Editing an antibody against a Halobacillus heavy-metal-associated domain

We start with an antibody Fv, one heavy and one light variable domain, set against a heavy-metal-associated domain-containing protein from an unclassified Halobacillus. The target sequence may be just one domain of that protein.

Here is the target: MKEMTLKVKEITGPSDKDIITDNLAAVWGVRSTKVNAPLGEVTISYNEEAASRVDIEQAVKNAGFTLI

And here is the starting design: VH: QVQLVQSGGEVKKPGASVKVSCKASGYNFLLYIISWVRQAPGQGLEWMGWINALIGKTNYEQKFQGRVTMTTDTSTGTAYMELRSLTSDDTAVYYCAREMGRTDDIYYDGGFDVWGQGTTVTVSS VL: DIQLTQSPDSLAVSLGERATINCKSSQSLFDSRVQKNYLAWYQQKPGQPPKLLIYWASTRFSGVPDRFSGSGSGTDFTLTISSLQAEDVAVYYCQQTNSLPLTFGGGTKVDIK

Structure prediction before any mutation:
Amino acid sequence: MKEMTLKVKEITGPSDKDIITDNLAAVWGVRSTKVNAPLGEVTISYNEEAASRVDIEQAVKNAGFTLI
Amino acid sequence: QVQLVQSGGEVKKPGASVKVSCKASGYNFLLYIISWVRQAPGQGLEWMGWINALIGKTNYEQKFQGRVTMTTDTSTGTAYMELRSLTSDDTAVYYCAREMGRTDDIYYDGGFDVWGQGTTVTVSS
Amino acid sequence: DIQLTQSPDSLAVSLGERATINCKSSQSLFDSRVQKNYLAWYQQKPGQPPKLLIYWASTRFSGVPDRFSGSGSGTDFTLTISSLQAEDVAVYYCQQTNSLPLTFGGGTKVDIK
């Protein structure tokens, strides 16, 4: 199990947290997320044997967010 | 209402292929992984693999690697499982099942919360 | 791969009595980071798909009667039916969702004595 933190350009309003969280939960092996909207940070705990950083980044991009 | 509706039963000859469809409704198809599970007559449940339509990724159980292809049509919310080079050992009921996604604000995954009705595939000479 | 061994293969229990089903995993299903065991329980009646009863070893799925409970951690898990009803006659499966490939136990058939 690993943890990573992604920097996201803009997280505004309570619906943005839900959108990011819903899309990350769809990646098999993602076990939990924490969203710090003021800092633009998303912390993900995941099974690195099942999900890669690329998979997780793709889910955030598919949700309509820009990584920095 | 969340549901998965599968295509009808099929009878096949050894060496043929079968493609089972699984039509999802009542939820956002992209946010949930679809697994395929089969059950031979009088036997237990056997996981075959899953497909994640959101990121275009599949994972197949080693036993089926090379014989199975799982795909989706996101415009219709339909998942497909094709099993090739059938033998009598492939006679089973084939299920699609939705993996739980988000179960609370912080923690995810848990089990298969929605199942299709099953598709009986019979392989006989 | 993680193997799940269920015991017993079958049991018969009088109406209103307790049924106990065990599931043993070849590897720990506990994730200490999230404090969850990735073990689910299903009920399957003849001619029907499986139905989710319990996830995370002990969390009852929505709509599942209170008489169904799950317990255990790590490698040893139990499904308990506190007061068996006629409609509880079924085959019960455990499943691990900790690691790929996903695997099921062999099943436990529960009948009325």

Every structure and every shift in binding you will see is a computed prediction, with no measurement to confirm it. Numbering runs sequentially along each chain and follows no antibody scheme.

The design sits around a target loop carrying Trp28, which meets heavy Ile33, Trp50 and Glu99 and light Leu100 and Leu102. On one side, the heavy loops CDR-H2 and CDR-H3 reach onto the target's helices. On the other, the light chain gathers around target Arg31, on a strand. Each mutant is compared with the best design so far, which we call the parent sequence.

Mutant 1. The edit is light Asp31 to Thr. This CDR-L1 aspartate forms a salt bridge with target Arg31 and rests against target Met1. We examine binding to the target, and the predicted result is a large loss relative to the parent sequence. No reliable pose emerges, so there are no new contacts to read. Threonine has no charge to offer the arginine, which probably explains the loss. We keep the aspartate.

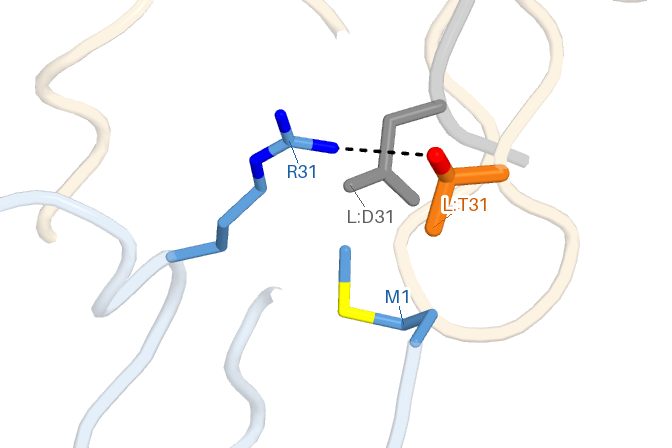
Light Asp31 to Thr beside target Met1 and Arg31, with the old side chain in gray, the new one in orange and target residues in blue. Dashes in these pictures mark polar contacts in a single prediction; the text follows the consensus of the predictions, so the two can differ.

Mutant 2. The edit is heavy Asp109 to Asn, in CDR-H3, where the aspartate only grazes target Ala25, Gly29 and Val30. This one is flagged as probably far tighter than the parent sequence. The asparagine makes no consistent contact here. Elsewhere, heavy Arg102 gains target Ala25 and light Arg33 hydrogen-bonds to target Ser45, while light Asp31 loses target Met1 and light Asn98 loses target Asn47. The likely benefit is shedding a negative charge beside a largely nonpolar patch. This becomes the parent sequence.

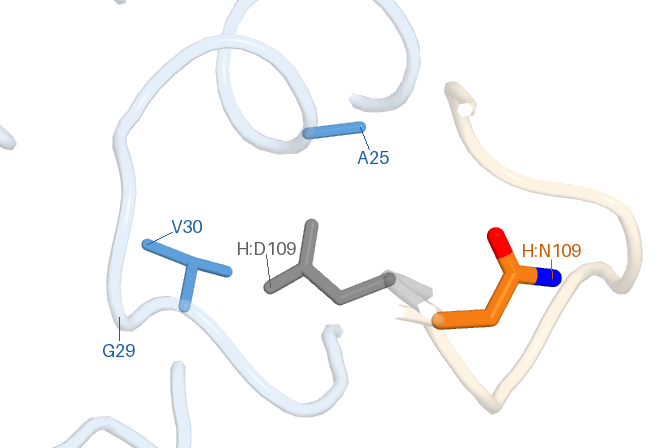
Heavy Asp109 to Asn, with target Ala25, Gly29 and Val30.

Mutant 3. The edit is heavy Ile55 to Lys. The isoleucine, in CDR-H2, lies against Asp55, Gln58 and Ala59 on a target helix. Once the edit is made, the modelled interaction is severely undermined, and the complex has no dependable arrangement. You might expect lysine to suit the target's aspartate, but heavy Lys57 already pairs with it in the starting design. This spot seems to need nonpolar packing, so isoleucine stays.

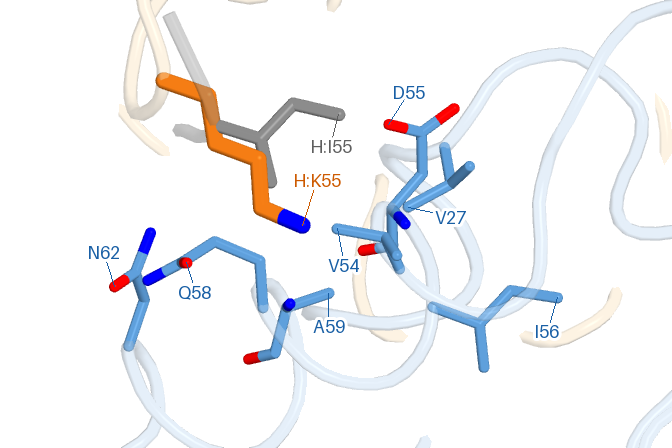
Heavy Ile55 to Lys, overlaid on the parent pose, with target residues including Val27, Asp55, Gln58 and Ala59.

Mutant 4. The edit is heavy Leu54 to Gln. The leucine touches target Asn23, Ala59 and Asn62, and its backbone hydrogen-bonds to that last residue. When we examine binding, the prediction is a heavy loss against the parent sequence. We get no trustworthy pose, and so no contacts to explain it. All we can say is that glutamine fares poorly in this version of the loop, and the parent sequence stands.

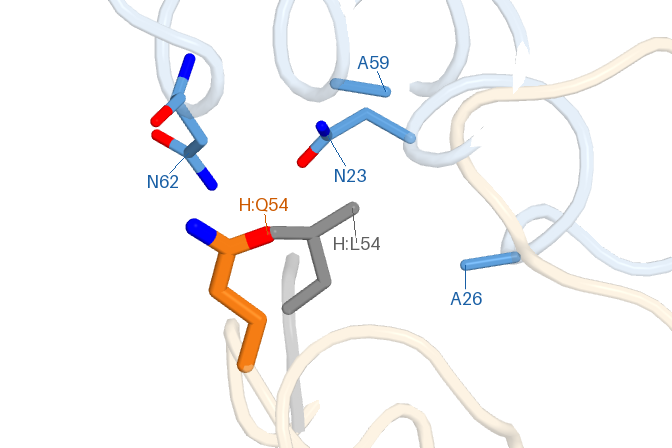
Heavy Leu54 to Gln, overlaid on the parent pose, with target Asn23, Ala26, Ala59 and Asn62.

Mutant 5. The edit is heavy Glu99 to Asp, at a CDR-H3 position that hydrogen-bonds to target Trp28. Its predicted binding is probably indistinguishable from that of the parent sequence. Aspartate keeps the hydrogen bond, although heavy Arg102 slips off target Ala25. Apparently either length of acid can reach the tryptophan. With nothing gained, we stay with glutamate.

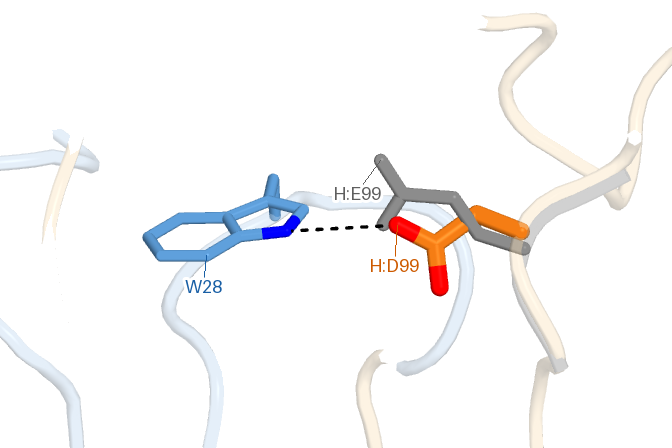
Heavy Glu99 to Asp, with target Trp28.

Mutant 6. The edit is heavy Asn52 to Ser. This CDR-H2 asparagine hydrogen-bonds to the backbone of target Ala26, at the end of a helix. With the edit made, the computed interaction is strengthened. Serine makes the same bond, and light Asp31 recovers its contact with target Met1. The contacts say little about why, but a smaller side chain may let the loop settle more comfortably while doing the same job. We carry Ser52 forward.

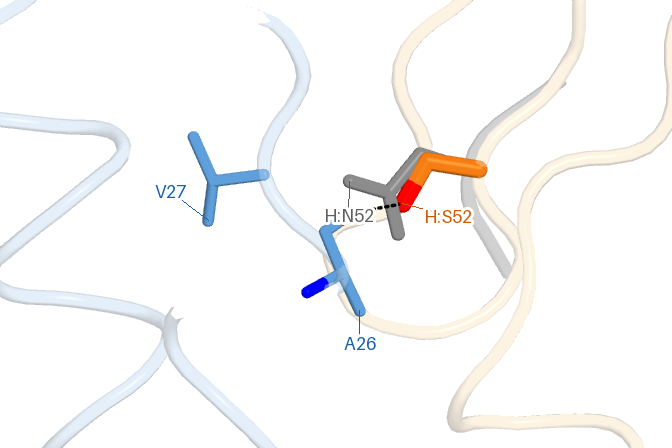
Heavy Asn52 to Ser, with target Ala26 and Val27.

Mutant 7. The edit is heavy Leu54 to Gln, now alongside heavy Ser52. Here the leucine touches target Asn23, Ala26, Ala59 and Asn62, with the same backbone bond as before. We examine binding, and the predicted result is a gain over the parent sequence. Glutamine adds hydrogen bonds to target Asn23 and the backbone of Ala59, still packs against both alanines, and keeps the backbone bond to Asn62. Light Leu100 picks up target Ala50 as heavy Lys57 loses its bond to that residue's backbone. An amide plausibly suits this partly polar gap between the helices. Notice that only position 52 separates this mutant from mutant 4, so serine may give glutamine the room it needs. Gln54 joins the parent sequence.

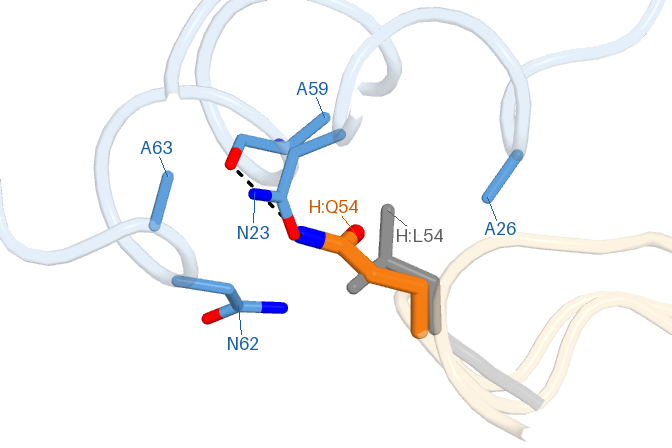
Heavy Leu54 to Gln, with target Asn23, Ala26, Ala59, Asn62 and Ala63.

Mutant 8. The edit is heavy Asn109 to Ser. In the current parent sequence, this asparagine now lies against target Trp28 and Gly29 and hydrogen-bonds to Arg31 and the backbone of Val30. The mutant is flagged as likely to bind about as well. Serine holds no lasting contact, heavy Gln54 lets go of target Ala59, and heavy Asp105 comes near the like charge of target Asp18. The asparagine's contacts therefore look dispensable, and being small and neutral may be enough. The parent sequence is unchanged.

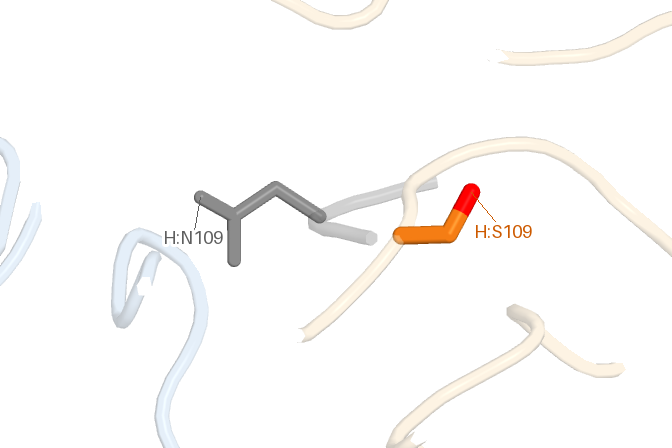
Heavy Asn109 to Ser, with the old binder overlaid on the new pose and no target residue near enough to draw.

Mutant 9. The edit is heavy Leu30 to Met, in CDR-H1, where leucine just brushes target Ala26. After the edit, the predicted interaction is preserved. Methionine brushes the same alanine, so this position is probably too peripheral for a swap between similar side chains to matter. Leucine remains.

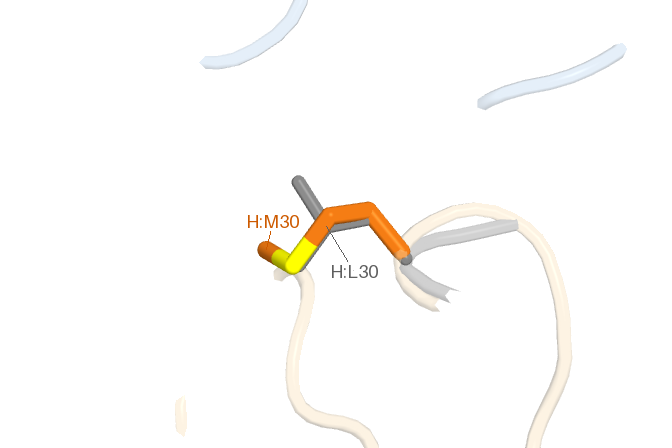
Heavy Leu30 to Met, with no target residue close enough to show.

Mutant 10. The edit is light Tyr38 to Lys. The tyrosine, in CDR-L1, packs against target Arg31. Examining binding, we find a steep predicted loss relative to the parent sequence, and no convincing pose. An aromatic ring is a good surface for an arginine to lie on. Lysine removes that surface and brings a positive charge beside another, and either could be the trouble. We keep the tyrosine.

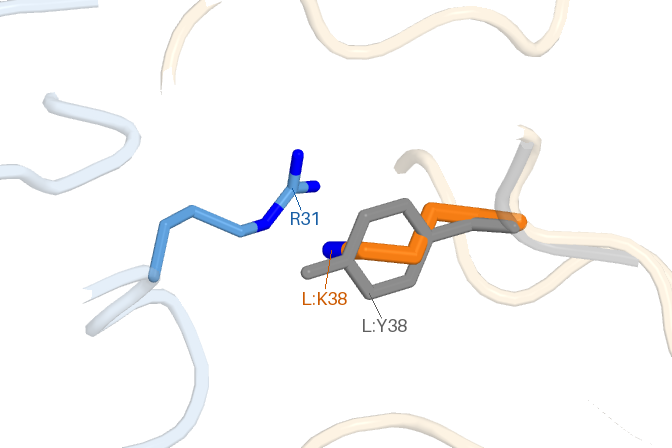
Light Tyr38 to Lys, overlaid on the parent pose, with target Arg31.

Mutant 11. The edit is heavy Asn109 to Thr, replacing the residue that touches the target from Trp28 through Arg31. The prediction flags it as probably no different from the parent sequence. Threonine finds no stable contact, and heavy Gln54 stops packing on target Ala59. As with serine, a small uncharged residue seems sufficient. Asparagine stays in place.

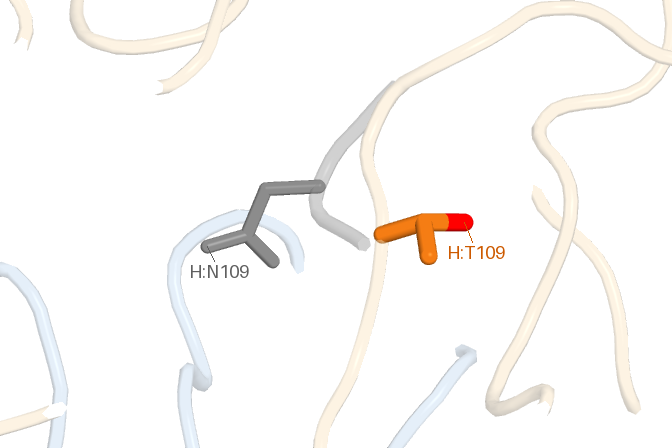
Heavy Asn109 to Thr, with the old binder overlaid on the new pose and no target residue within drawing range.

Mutant 12. The edit is heavy Asn109 to Trp, at that same position facing target Trp28 through Arg31. Once it is made, the modelled interaction is badly undermined, and no credible pose is found. Three small neutral residues fare alike here, so the likely problem is bulk: the indole may not fit between CDR-H3 and the target loop. The parent sequence holds.

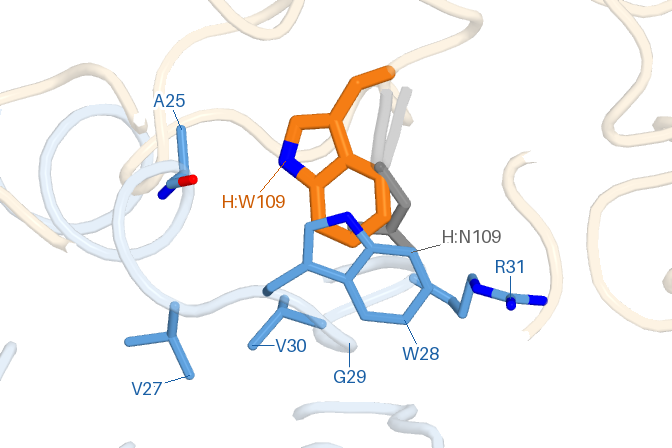
Heavy Asn109 to Trp, overlaid on the parent pose, with target Ala25 and Val27 through Arg31.

Mutant 13. The edit is heavy Gln54 to Tyr. The glutamine bonds to target Asn23, Ala59 and Asn62 and packs on Ala26 and Ala59. We examine binding, and the computed result is a large loss against the parent sequence. Tyrosine touches all four residues and keeps the bonds to Asn23 and Ala59. But the backbone bond to Asn62 goes, and neighboring heavy Ile55 loses target Gln58 and Ala59. The ring seems to make its own contacts at the expense of the loop's fit. We retain glutamine.

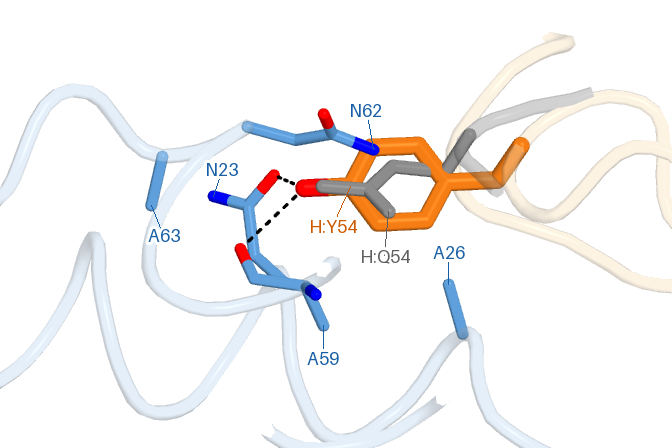
Heavy Gln54 to Tyr, with target Asn23, Ala26, Ala59, Asn62 and Ala63.

Mutant 14. The edit is heavy Arg102 to Tyr. This CDR-H3 arginine forms salt bridges with target Asp18 and Asp22, and both packs on and hydrogen-bonds to Thr21. The mutant is flagged as probably much looser than the parent sequence. Tyrosine keeps only the packing on Thr21. Elsewhere, heavy Lys57 regains its bond to target Ala50 and heavy Gln54 loses packing on Ala59. This acidic helix face most likely needs a positive partner, so arginine stays.

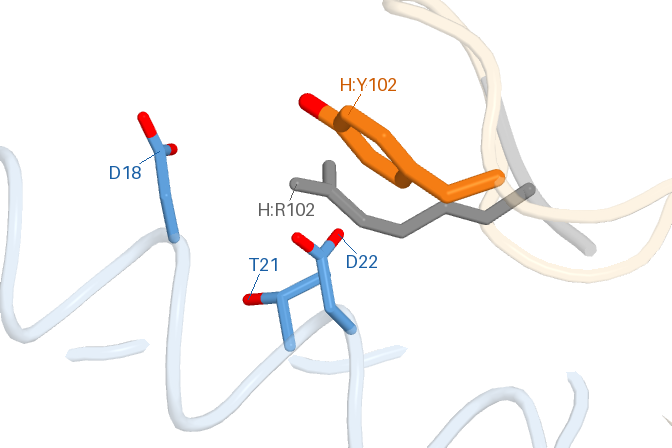
Heavy Arg102 to Tyr, with target Asp18, Thr21 and Asp22.

Mutant 15. The edit is heavy Tyr107 to Asn. The tyrosine occupies roughly the site that heavy Tyr108 held at the start, lying across target Thr21, Leu24, Ala25 and Val30 through Thr33. It also bonds to the backbone of Thr21, and pairs backbone to backbone with Arg31. With this edit, the predicted interaction is weakened. Only the backbone pairing survives, and heavy Arg102 loses its bond to target Thr21. Asparagine is presumably too small to cover the surface between helix and strand. We keep the tyrosine.

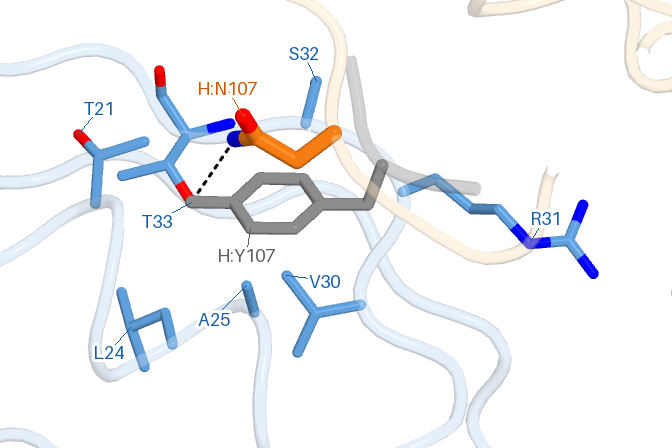
Heavy Tyr107 to Asn, with target Thr21, Leu24, Ala25 and Val30 through Thr33.

Mutant 16. The edit is light Asn98 to Lys. This CDR-L3 residue hydrogen-bonds to target Arg31 through both side chain and backbone. When binding is examined, the prediction is a large loss relative to the parent sequence, with no reliable pose. Lysine's side chain cannot accept a hydrogen bond from arginine, and its charge probably repels it. Asparagine is retained.

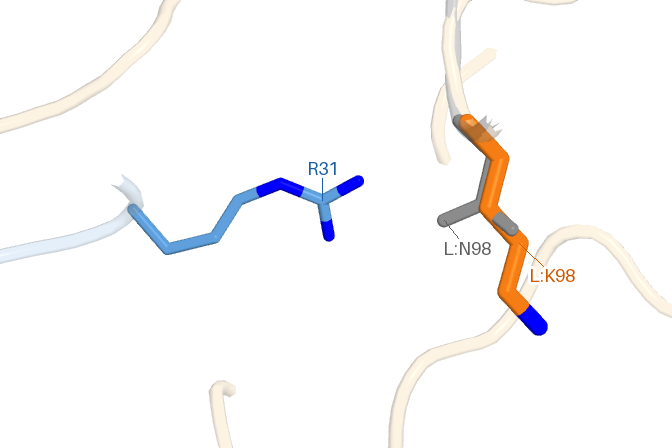
Light Asn98 to Lys, overlaid on the parent pose, with target Arg31.

The best design overall is mutant 7, which carries heavy Asp109 to Asn, Asn52 to Ser and Leu54 to Gln. It is predicted to bind far better than the starting design, and its interface is modelled with confidence.

Here is its sequence: VH: QVQLVQSGGEVKKPGASVKVSCKASGYNFLLYIISWVRQAPGQGLEWMGWISAQIGKTNYEQKFQGRVTMTTDTSTGTAYMELRSLTSDDTAVYYCAREMGRTDDIYYNGGFDVWGQGTTVTVSS VL: DIQLTQSPDSLAVSLGERATINCKSSQSLFDSRVQKNYLAWYQQKPGQPPKLLIYWASTRFSGVPDRFSGSGSGTDFTLTISSLQAEDVAVYYCQQTNSLPLTFGGGTKVDIK

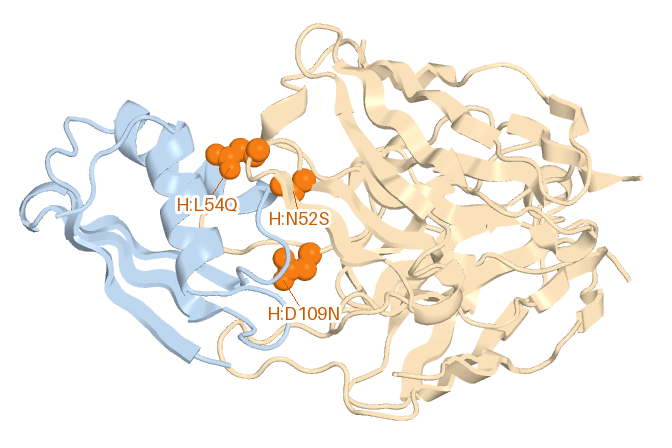
The whole final complex, with the target in pale blue, the binder in pale orange and side chains that differ from the start as orange spheres.

So what does this target want? Around its Arg31, the predictions favor an acid at light 31, an aromatic ring at light 38 and a neutral hydrogen-bond acceptor at light 98, and they disfavor lysine at the latter two. Its Asp18 and Asp22 call for a positive side chain at heavy 102, and the surface between helix and strand for a broad ring at heavy 107. Its Trp28 takes either acid at heavy 99, within a nonpolar surround that these edits leave untested.

Against the target's helices, the predictions favor nonpolar isoleucine over lysine at heavy 55, and serine at heavy 52 with glutamine at heavy 54. That glutamine helps only with the serine in place, and tyrosine there is best avoided. At heavy 109, they favor something small and neutral, with neither a negative charge nor a bulky ring against the target's loop.